Student: The target is a Nudix hydrolase domain-containing protein with this sequence: MDIRIAAYSVIVDGDRILLAHWNERGRSGWTLPGGGIEPGEDPVDAVVREIAEETGFEAETEELLGLDSKVIPAEERFALRSGPLHALRIVYRARVIGGILTNEVGGSTDEAAWFPLDGIPSHRVDLVDAALSMAGLTRG

The binder is an antibody Fv, starting from these chains: VH: QVQLVQSGAEVKKPGASVKVSCKAFGYNILFYYIHWVRQAPGQGLEWVGWIFPRSGGTNYAQKFQGRVTMTRDTSISTAYMELSRLRSDDTAVYYCARKSGKYSILDIWGQGTMVTVSS VL: DIQMTQSPSSVSASVGDRVTIACRASESIDDYLNWYQQRPGKAPQLLIVAASNLASGVPSRFSGSGSGTDFTLTINSLQPEDFATYYCQQDYYGIITFGGGTKLEIK

Structure prediction before any mutation:
């Protein structure tokens, strides 16, 4: 079973959350800004780098919210490997400290946008809901 | 405009060192890997290494380990590559480039710095 | 480390021709393969992302295909500005490797 480690961010400004639109190989969905950790890279460095790449924003982490663990079945993977993927997803709270909202070009995301917390897109990955729960932002 | 601007051409003798600068404009250097790539006259592209300016972390190609040092000064948005104990086969154009995204594209390149090593 | 073998090393062609350039990886890299165009005296420019996706502003006569170990770049109806050197590039755990290049020359 393959293992992937990634870092993601919950960025809320007022009543809005920042999301990125993942779009790869005919599959898409709104997700948190973030992605895979490069070899030797601290998770905090990875998440701020991914925020800049995917959204154009400069950010700082404020706290670790939690760790999400998920096994992705082999039939749902893009890679031509036969085994499932164990994804370990580190979730930080972060805040914007600069930059200008800009869509990624030439990456796995193609749009970044703010959404009201009571109007988060229905076409989203499960990580978004897990992270909202970690951050105490789920509606009762 | 997002761009990388490099220092001017250098002529060095064997055994010397050279330090090439790469200044970023229009984006924050802290949040992107900077890669260094060289090209000897009439030859292909050869990866030298990268620096992540926020942490100062580096990774060098095995061929250059022990002779290359990559640094940065974030207060002036500038990355540096220093190559020591120069040999004639280090004669090349040295590029800095910004890496972006999951697919590791080199989306912004400096104009290149010609380093000539001759006796 | 992953080795990238690019072929041919050079090709002579005329305006209007169709040209195909190959790049082969020593082990599977899925579709994590980018293509660059380099004109004489200039830095390389991004051409294709992730095997098949054209970079912004790249004409539709360029196309890429492949996954795993075997990749191709195709130029349909060659134009005068396409005479340049083409490189494939991959990143494996922070180590970038380029193919050896293919010089496209006017016949």
């Amino acid at each position: 079973m393959d293992i992937r480690i990634a870092a993601y961010s919950v960025i809320v400004d007022g009543d809005r959350i920042l999301l990125a639109h993942w779009n790869e190989r005919g599959r898409s969905g709104w997700t948190l800004p973030g992605g895979g950790i490069e070899p030797g890279e601290d998770p905090v460095d990875a998440v701020v780098r991914e925020i800049a790449e995917e959204t154009g924003f400069e950010a700082e982490t404020e706290e670790l919210l939690g760790l999400d663990s998920k096994v992705i079945p082999a039939e749902e993977r893009f890679a031509l490997r036969s085994g499932p993927l164990h994804a370990l997803r580190i979730v930080y709270r972060a805040r914007v400290i600069g930059g200008i909202l800009t869509n990624e070009v030439g990456g796995s995301t193609d749009e970044a946008a703010w959404f009201p917390l009571d109007g988060i897109p229905s076409h989203r990955v499960d990580l978004v809901d897990a992270a909202l729960s970690m951050a105490g932002l789920t509606r009762g | 405009q997002v761009q990388l601007v490099q220092s001017g051409a250098e002529v060095k003798k064997p055994g010397a060192s050279v330090k090439v600068s790469c200044k970023a404009f229009g984006y924050n250097i802290l949040f992107y890997y900077i890669h260094w790539v060289r090209q000897a006259p009439g030859q292909g592209l050869e990866w030298v290494g990268w620096i992540f300016p926020r942490s100062g972390g580096t990774n060098y190609a095995q061929k250059f380990q022990g002779r290359v040092t990559m640094t940065r000064d974030t207060s002036i948005s500038t990355a540096y590559m220093e190559l020591s104990r120069l040999r004639s086969d280090d004669t090349a154009v040295y590029y800095c480039a910004r890496k972006s995204g999951k697919y590791s594209i080199l989306d912004i390149w400096g104009q290149g710095t010609m380093v000539t090593v001759s006796s | 480390d992953i080795q990238m073998t690019q072929s041919p090393s050079s090709v002579s062609a005329s305006v209007g021709d169709r040209v195909t350039i190959a790049c082969r990886a020593s082990e599977s890299i899925d579709d994590y393969l980018n293509w660059y165009q380099q004109r004489p005296g200039k830095a390389p420019q991004l051409l294709i992302v992730a095997a098949s996706n054209l970079a912004s502003g790249v004409p539709s006569r360029f196309s890429g295909s492949g996954s795993g170990t075997d990749f191709t770049l195709t130029i349909n109806s060659l134009q005068p500005e396409d005479f340049a050197t083409y490189y494939c590039q991959q990143d494996y755990y922070g180590i970038i490797t380029f193919g050896g290049g293919t010089k496209l020359e006017i016949k």

Where do they meet?

Tutor: At a largely acidic site. Numbering runs sequentially along each chain. Heavy F31, Y32, F52 and R54 lie against a target helix carrying D45, V48, R49, A52 and E53. Heavy Y33 reaches the target loop around E38, heavy CDR3 extends to target E24, G107 and S108, and the light chain meets target R25 and P39. All structures and outcomes here are computed predictions, untested by experiment.

Student: With that design as the template, what does heavy Y32H do in CDR1?

Tutor: It is predicted to impair binding. Tyrosine rests against target A52 and E53, whereas histidine only grazes them. The smaller, more polar ring probably covers this part of the helix less well.

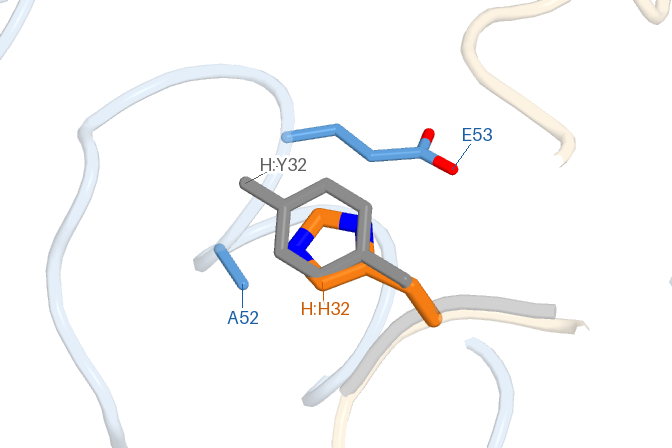
Heavy Y32H beside target A52 and E53, with the old side chain gray, the new one orange and target residues blue. Only one of the repeated predictions is pictured each time, with dashes for its possible hydrogen bonds; the discussion ignores those that don't recur across predictions.

Student: What if heavy Y32H comes with heavy Y33S, light V49Y and light A55Q?

Tutor: That is far inferior by the score. Heavy H32 holds only target A52. Heavy Y33 lies against target E38, E41 and R49 and hydrogen-bonds to E41, while serine merely brushes R49. Light Y49, in the framework, settles onto target G106, and light Q55 makes no lasting contact. Heavy W50, F52 and S55 gain contacts, and light Y93 leaves target P39. Losing the heavy Y33 ring may outweigh the gains, but this step cannot isolate it.

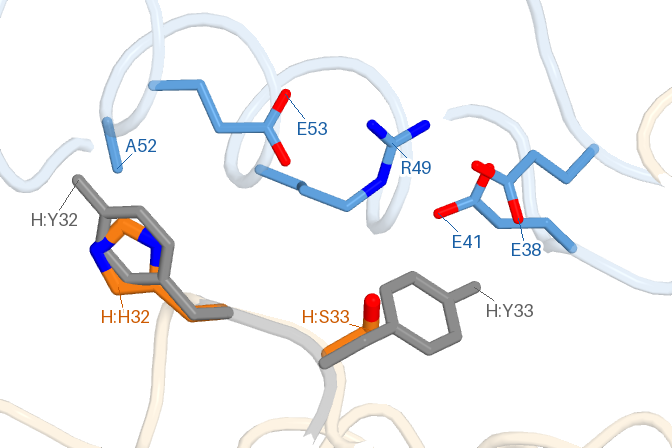
Heavy Y33S and Y32H with target E38, E41, R49, A52 and E53.

Student: And heavy Y103L alone, in CDR3?

Tutor: It is predicted to destabilize the complex greatly. Tyrosine hydrogen-bonds to target E24 and lies against G107. With leucine, the antibody cannot be placed reliably, so its new contacts are unknown. Leucine has neither the hydroxyl nor the flat ring, and either could matter.

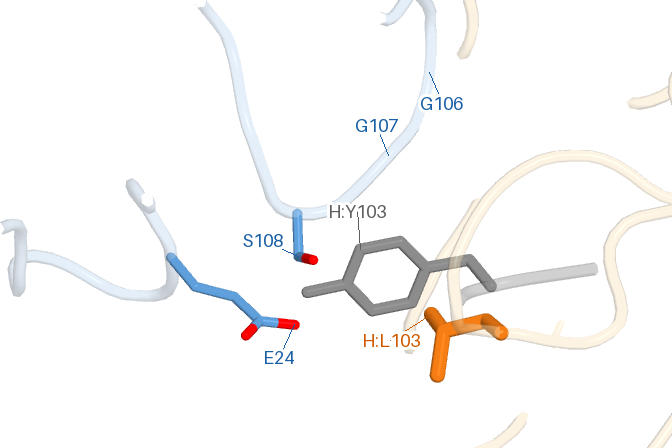
Heavy Y103L near target E24, G106, G107 and S108.

Student: How about heavy F52W, S100V and Y103G with light V49I?

Tutor: Together they are predicted to impair binding severely, and no dependable arrangement emerges. In the template, heavy F52 leans on target D45 and R49, while heavy S100 and light V49 skim target E53 and G106, respectively. Removing the heavy Y103 side chain is a plausible cause, though the other replacements may contribute.

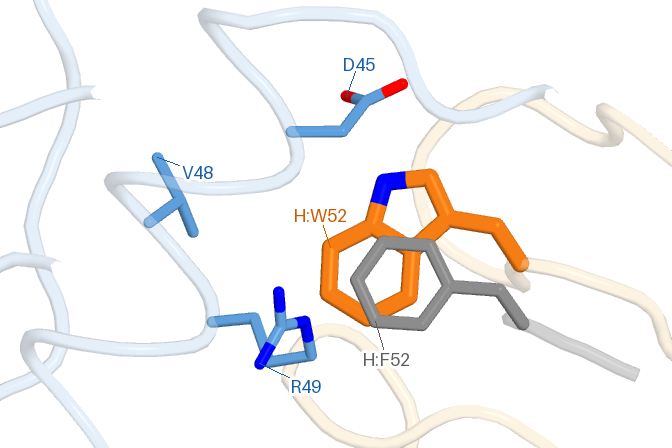
Heavy F52W beside target D45, V48 and R49.

Student: What happens with heavy Y33E?

Tutor: By the score it is far inferior, and its binding geometry is uncertain. A ring that covers target E38, E41 and R49 gives way to a negative charge. Repulsion from the two glutamates probably adds to the lost packing, despite the nearby arginine.

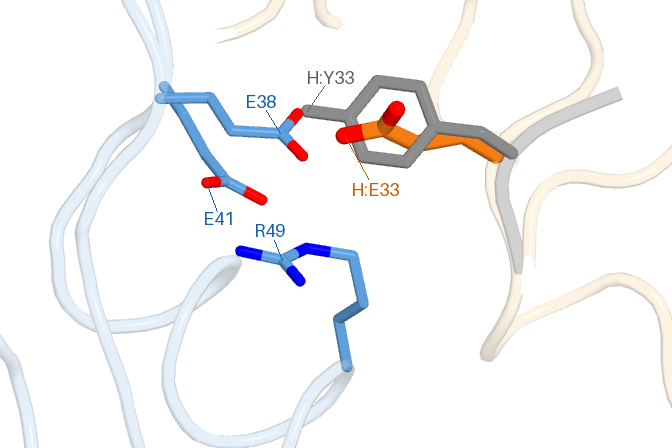
Heavy Y33E among target E38, E41 and R49.

Student: And heavy K102Y, in CDR3?

Tutor: This replacement is predicted to destabilize the complex strongly. Lysine lies along target E24 and S108 and forms a salt bridge with E24. There is no trustworthy structure for the variant, but a neutral tyrosine cannot supply that charge pairing.

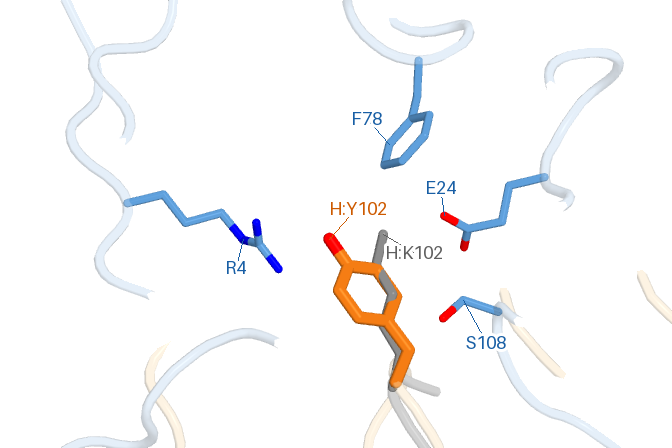
Heavy K102Y with target R4, E24, F78 and S108.

Student: Suppose one step combines heavy Y33T, S100R, K102A and Y103T.

Tutor: The result is far inferior by the score, with no clear docking position. It removes the side chains that bond to target E41 and E24. An arginine near target E53 might seem complementary, but any benefit is hidden in the combination.

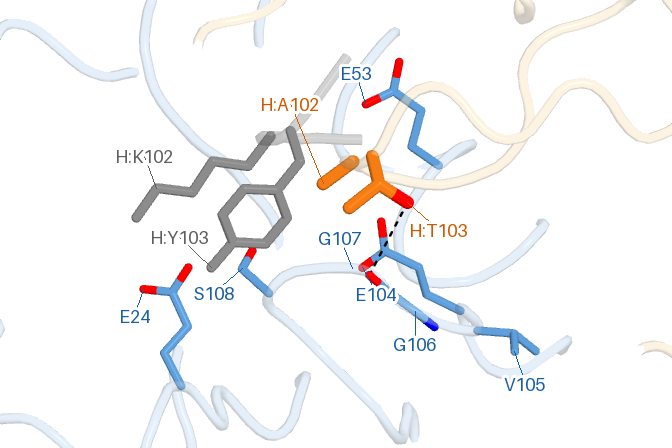
Heavy K102A and Y103T with target E24, E53 and the loop from E104 to S108.

Student: What does heavy S100L do by itself?

Tutor: It is predicted to impair binding. Leucine, like serine, only skims target E53. The differences lie elsewhere: heavy Y103 loses its hydrogen bond to target E24 and its contact with G107, while heavy S55 gains a hydrogen bond to target D45. The added bulk may shift CDR3 and so disturb a neighbour.

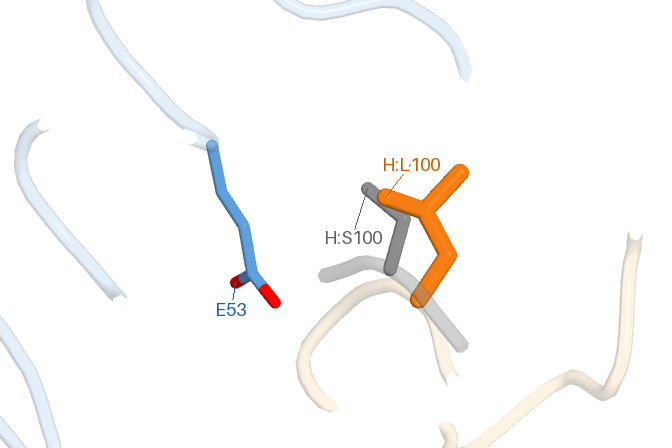
Heavy S100L beside target E53.

Student: And heavy Y33S, S100I and I105P with light Y93D?

Tutor: That set is predicted to destabilize the complex severely, leaving its geometry unresolved. It removes the heavy ring at target E38, E41 and R49 and the light ring at target P39. Proline could also distort heavy CDR3, but the effects cannot be separated.

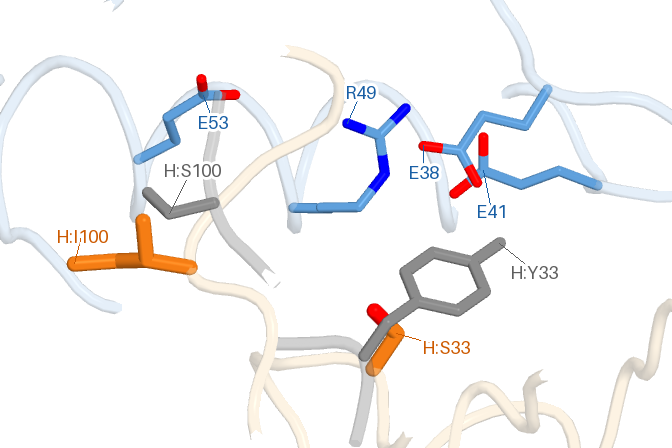
Heavy Y33S and S100I with target E38, E41, R49 and E53.

Student: What about heavy I105V, in CDR3?

Tutor: It is inferior by the score. Isoleucine just reaches target V105 and G106, while valine, one carbon smaller, keeps no stable contact. Even that light touch, or the support isoleucine gives its own loop, seems to count.

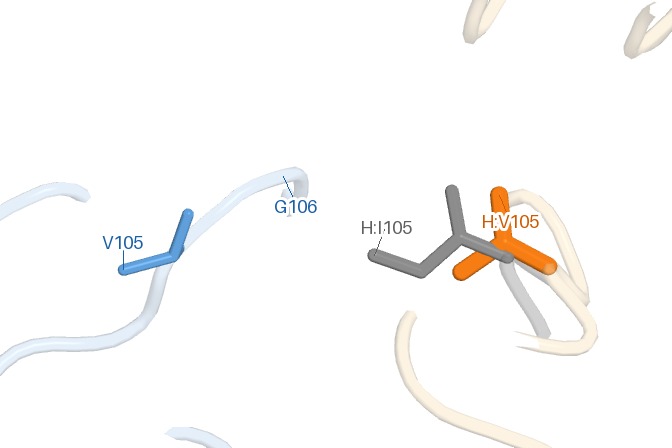
Heavy I105V near target V105 and G106.

Student: How does heavy K102H fare?

Tutor: It is predicted to impair binding greatly, and the antibody has no reliable placement. Histidine is shorter than lysine and mostly neutral. As with tyrosine here, the likely cost is the salt bridge to target E24.

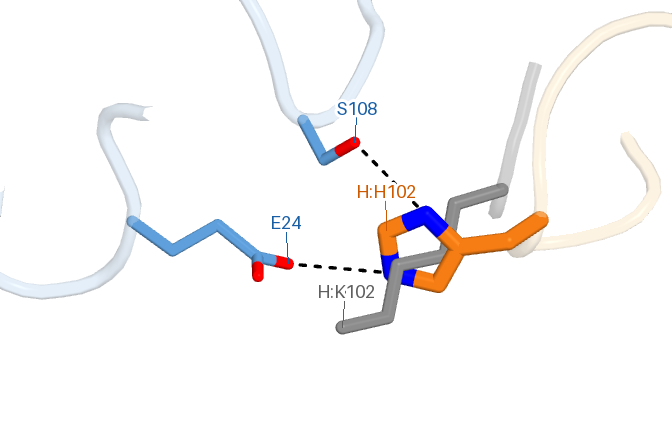
Heavy K102H beside target E24 and S108.

Student: And next door, heavy G101R?

Tutor: Far inferior by the score. Glycine hydrogen-bonds to target E53 through its backbone, and the arginine variant yields no credible structure. Although the surroundings are acidic, the loop may need glycine's small size or unusual backbone angles more than another positive charge.

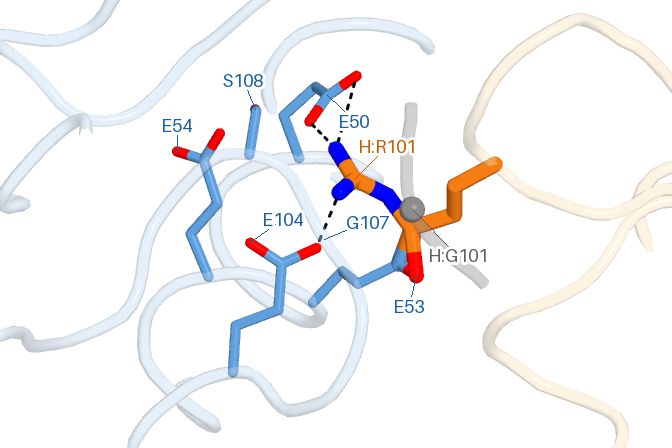
Heavy G101R amid target E50, E53, E54, E104, G107 and S108.

Student: What comes of heavy I105S?

Tutor: Serine is predicted to destabilize the complex markedly, leaving no well-defined binding mode. Isoleucine's faint contacts with target V105 and G106 hardly explain so large an effect. Taken with valine, it suggests that hydrophobic bulk here helps shape CDR3.

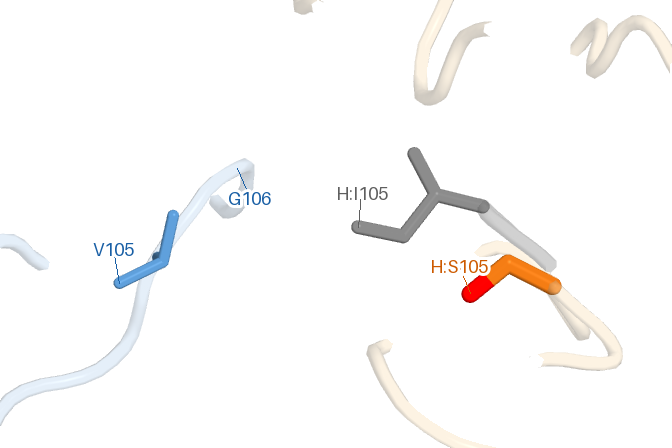
Heavy I105S near target V105 and G106.

Student: What about heavy F31Y, in CDR1?

Tutor: It is predicted to improve binding, and this variant becomes the template. Both rings sit against target V48, A52 and E58, so the contacts do not explain the gain. The hydroxyl may suit the polar edge of that patch.

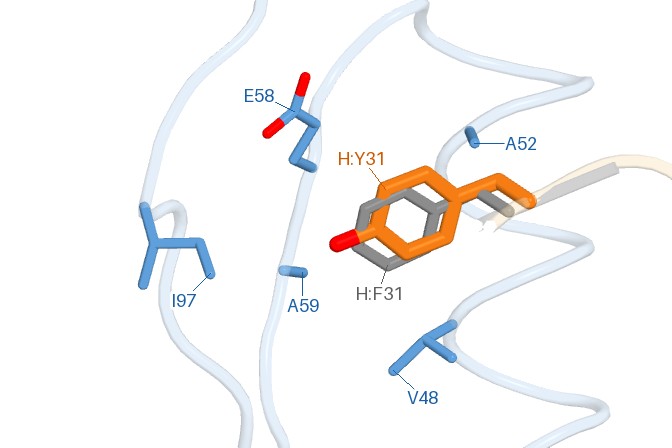
Heavy F31Y with target V48, A52, E58, A59 and I97.

Student: On that template, what does heavy Y32F do?

Tutor: It is superior by the score and is carried forward. In this template the tyrosine rests only on target E53, whereas phenylalanine covers A52 as well. Light D30 and D31 lose their packing against target R81 and R25, respectively. Considering histidine too, this position seems to prefer a nonpolar ring.

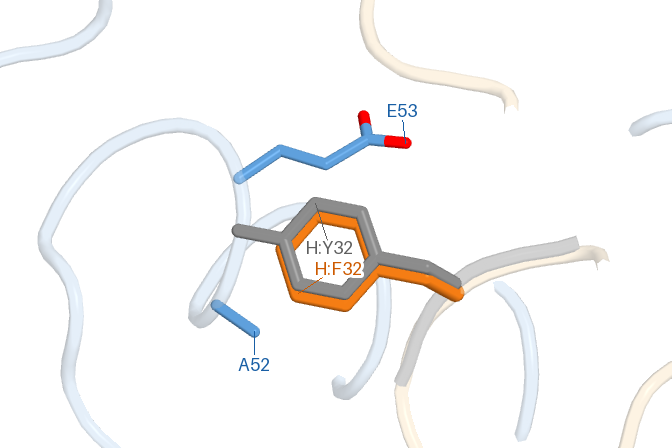
Heavy Y32F beside target A52 and E53.

Student: With both CDR1 replacements in place, how does heavy Y103L fare?

Tutor: Again it is predicted to impair binding severely, with no dependable structure. Here tyrosine hydrogen-bonds to target E24 and lies on G107 and S108. The CDR1 changes apparently cannot make up for losing it.

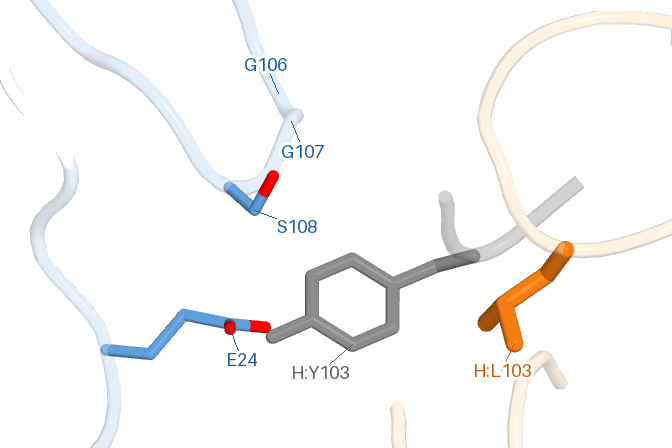
Heavy Y103L with target E24, G106, G107 and S108.

Student: And heavy Y31F together with light N53R, A55H and Y93E?

Tutor: This step is predicted to stabilize the complex, and all of it enters the template. In light CDR2, R53 hydrogen-bonds to the backbone of target G107 and H55 grazes target V105, where neither predecessor has a lasting contact. Light E93, like the tyrosine it replaces, only brushes target P39, and heavy F31 keeps target V48, A52 and E58. Arginine's longer reach is a plausible reason for the gain, but no variant isolates it.

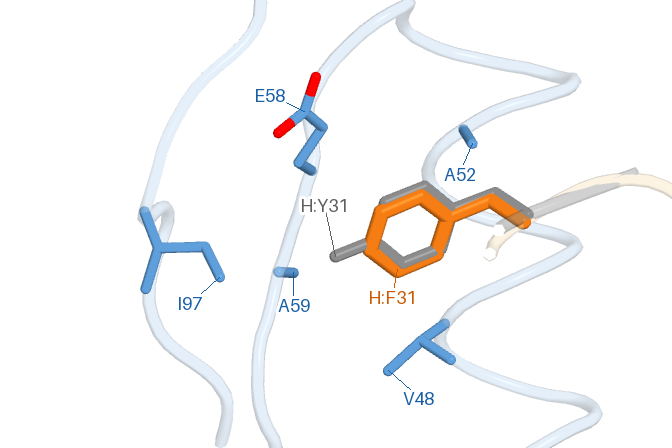
Heavy Y31F with target V48, A52, E58, A59 and I97.

Student: Which design ranks highest overall?

Tutor: That one, which is far superior to the start by the score. It carries heavy Y32F and light N53R, A55H and Y93E, with heavy position 31 back at phenylalanine. Its chains are: VH: QVQLVQSGAEVKKPGASVKVSCKAFGYNILFFYIHWVRQAPGQGLEWVGWIFPRSGGTNYAQKFQGRVTMTRDTSISTAYMELSRLRSDDTAVYYCARKSGKYSILDIWGQGTMVTVSS VL: DIQMTQSPSSVSASVGDRVTIACRASESIDDYLNWYQQRPGKAPQLLIVAASRLHSGVPSRFSGSGSGTDFTLTINSLQPEDFATYYCQQDYEGIITFGGGTKLEIK

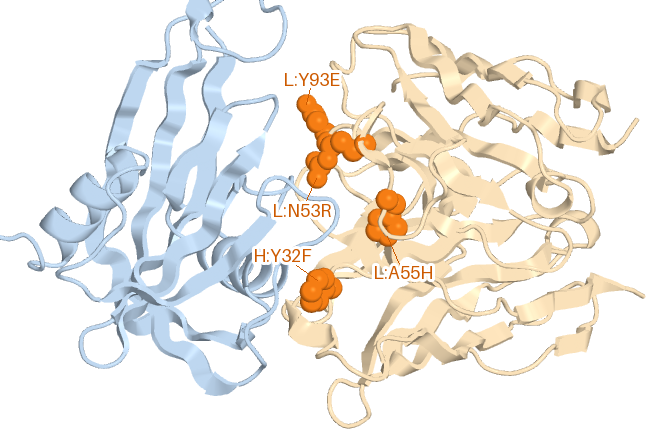
The whole final complex, with the target pale blue, the binder pale orange and side chains that differ from the start as orange spheres.

Student: So what does this target want from a binder?

Tutor: The predictions favor aromatic rings along the target helix and its adjoining loop: phenylalanine or tyrosine at heavy 31, with tyrosine ahead in the direct comparison, phenylalanine at heavy 32 and tyrosine at heavy 33. In heavy CDR3 they favor a small S100, G101 with its backbone against target E53, K102 and Y103 both engaging target E24, and a bulky, hydrophobic I105.

The modelled interface also rests on heavy F52 and on salt bridges from heavy R54 to target D45, heavy K99 to target E38 and light D31 to target R25, though none of these is varied alone. A long hydrogen-bond donor at light 53 is favored only as part of a group.

They argue against an acid or a small residue at heavy 33, histidine at heavy 32, bulk at heavy 100 or 101, and giving up the charge at heavy 102, the tyrosine at heavy 103 or the size of heavy 105. Even on this acidic surface, positive charge appears useful only where the side chain fits.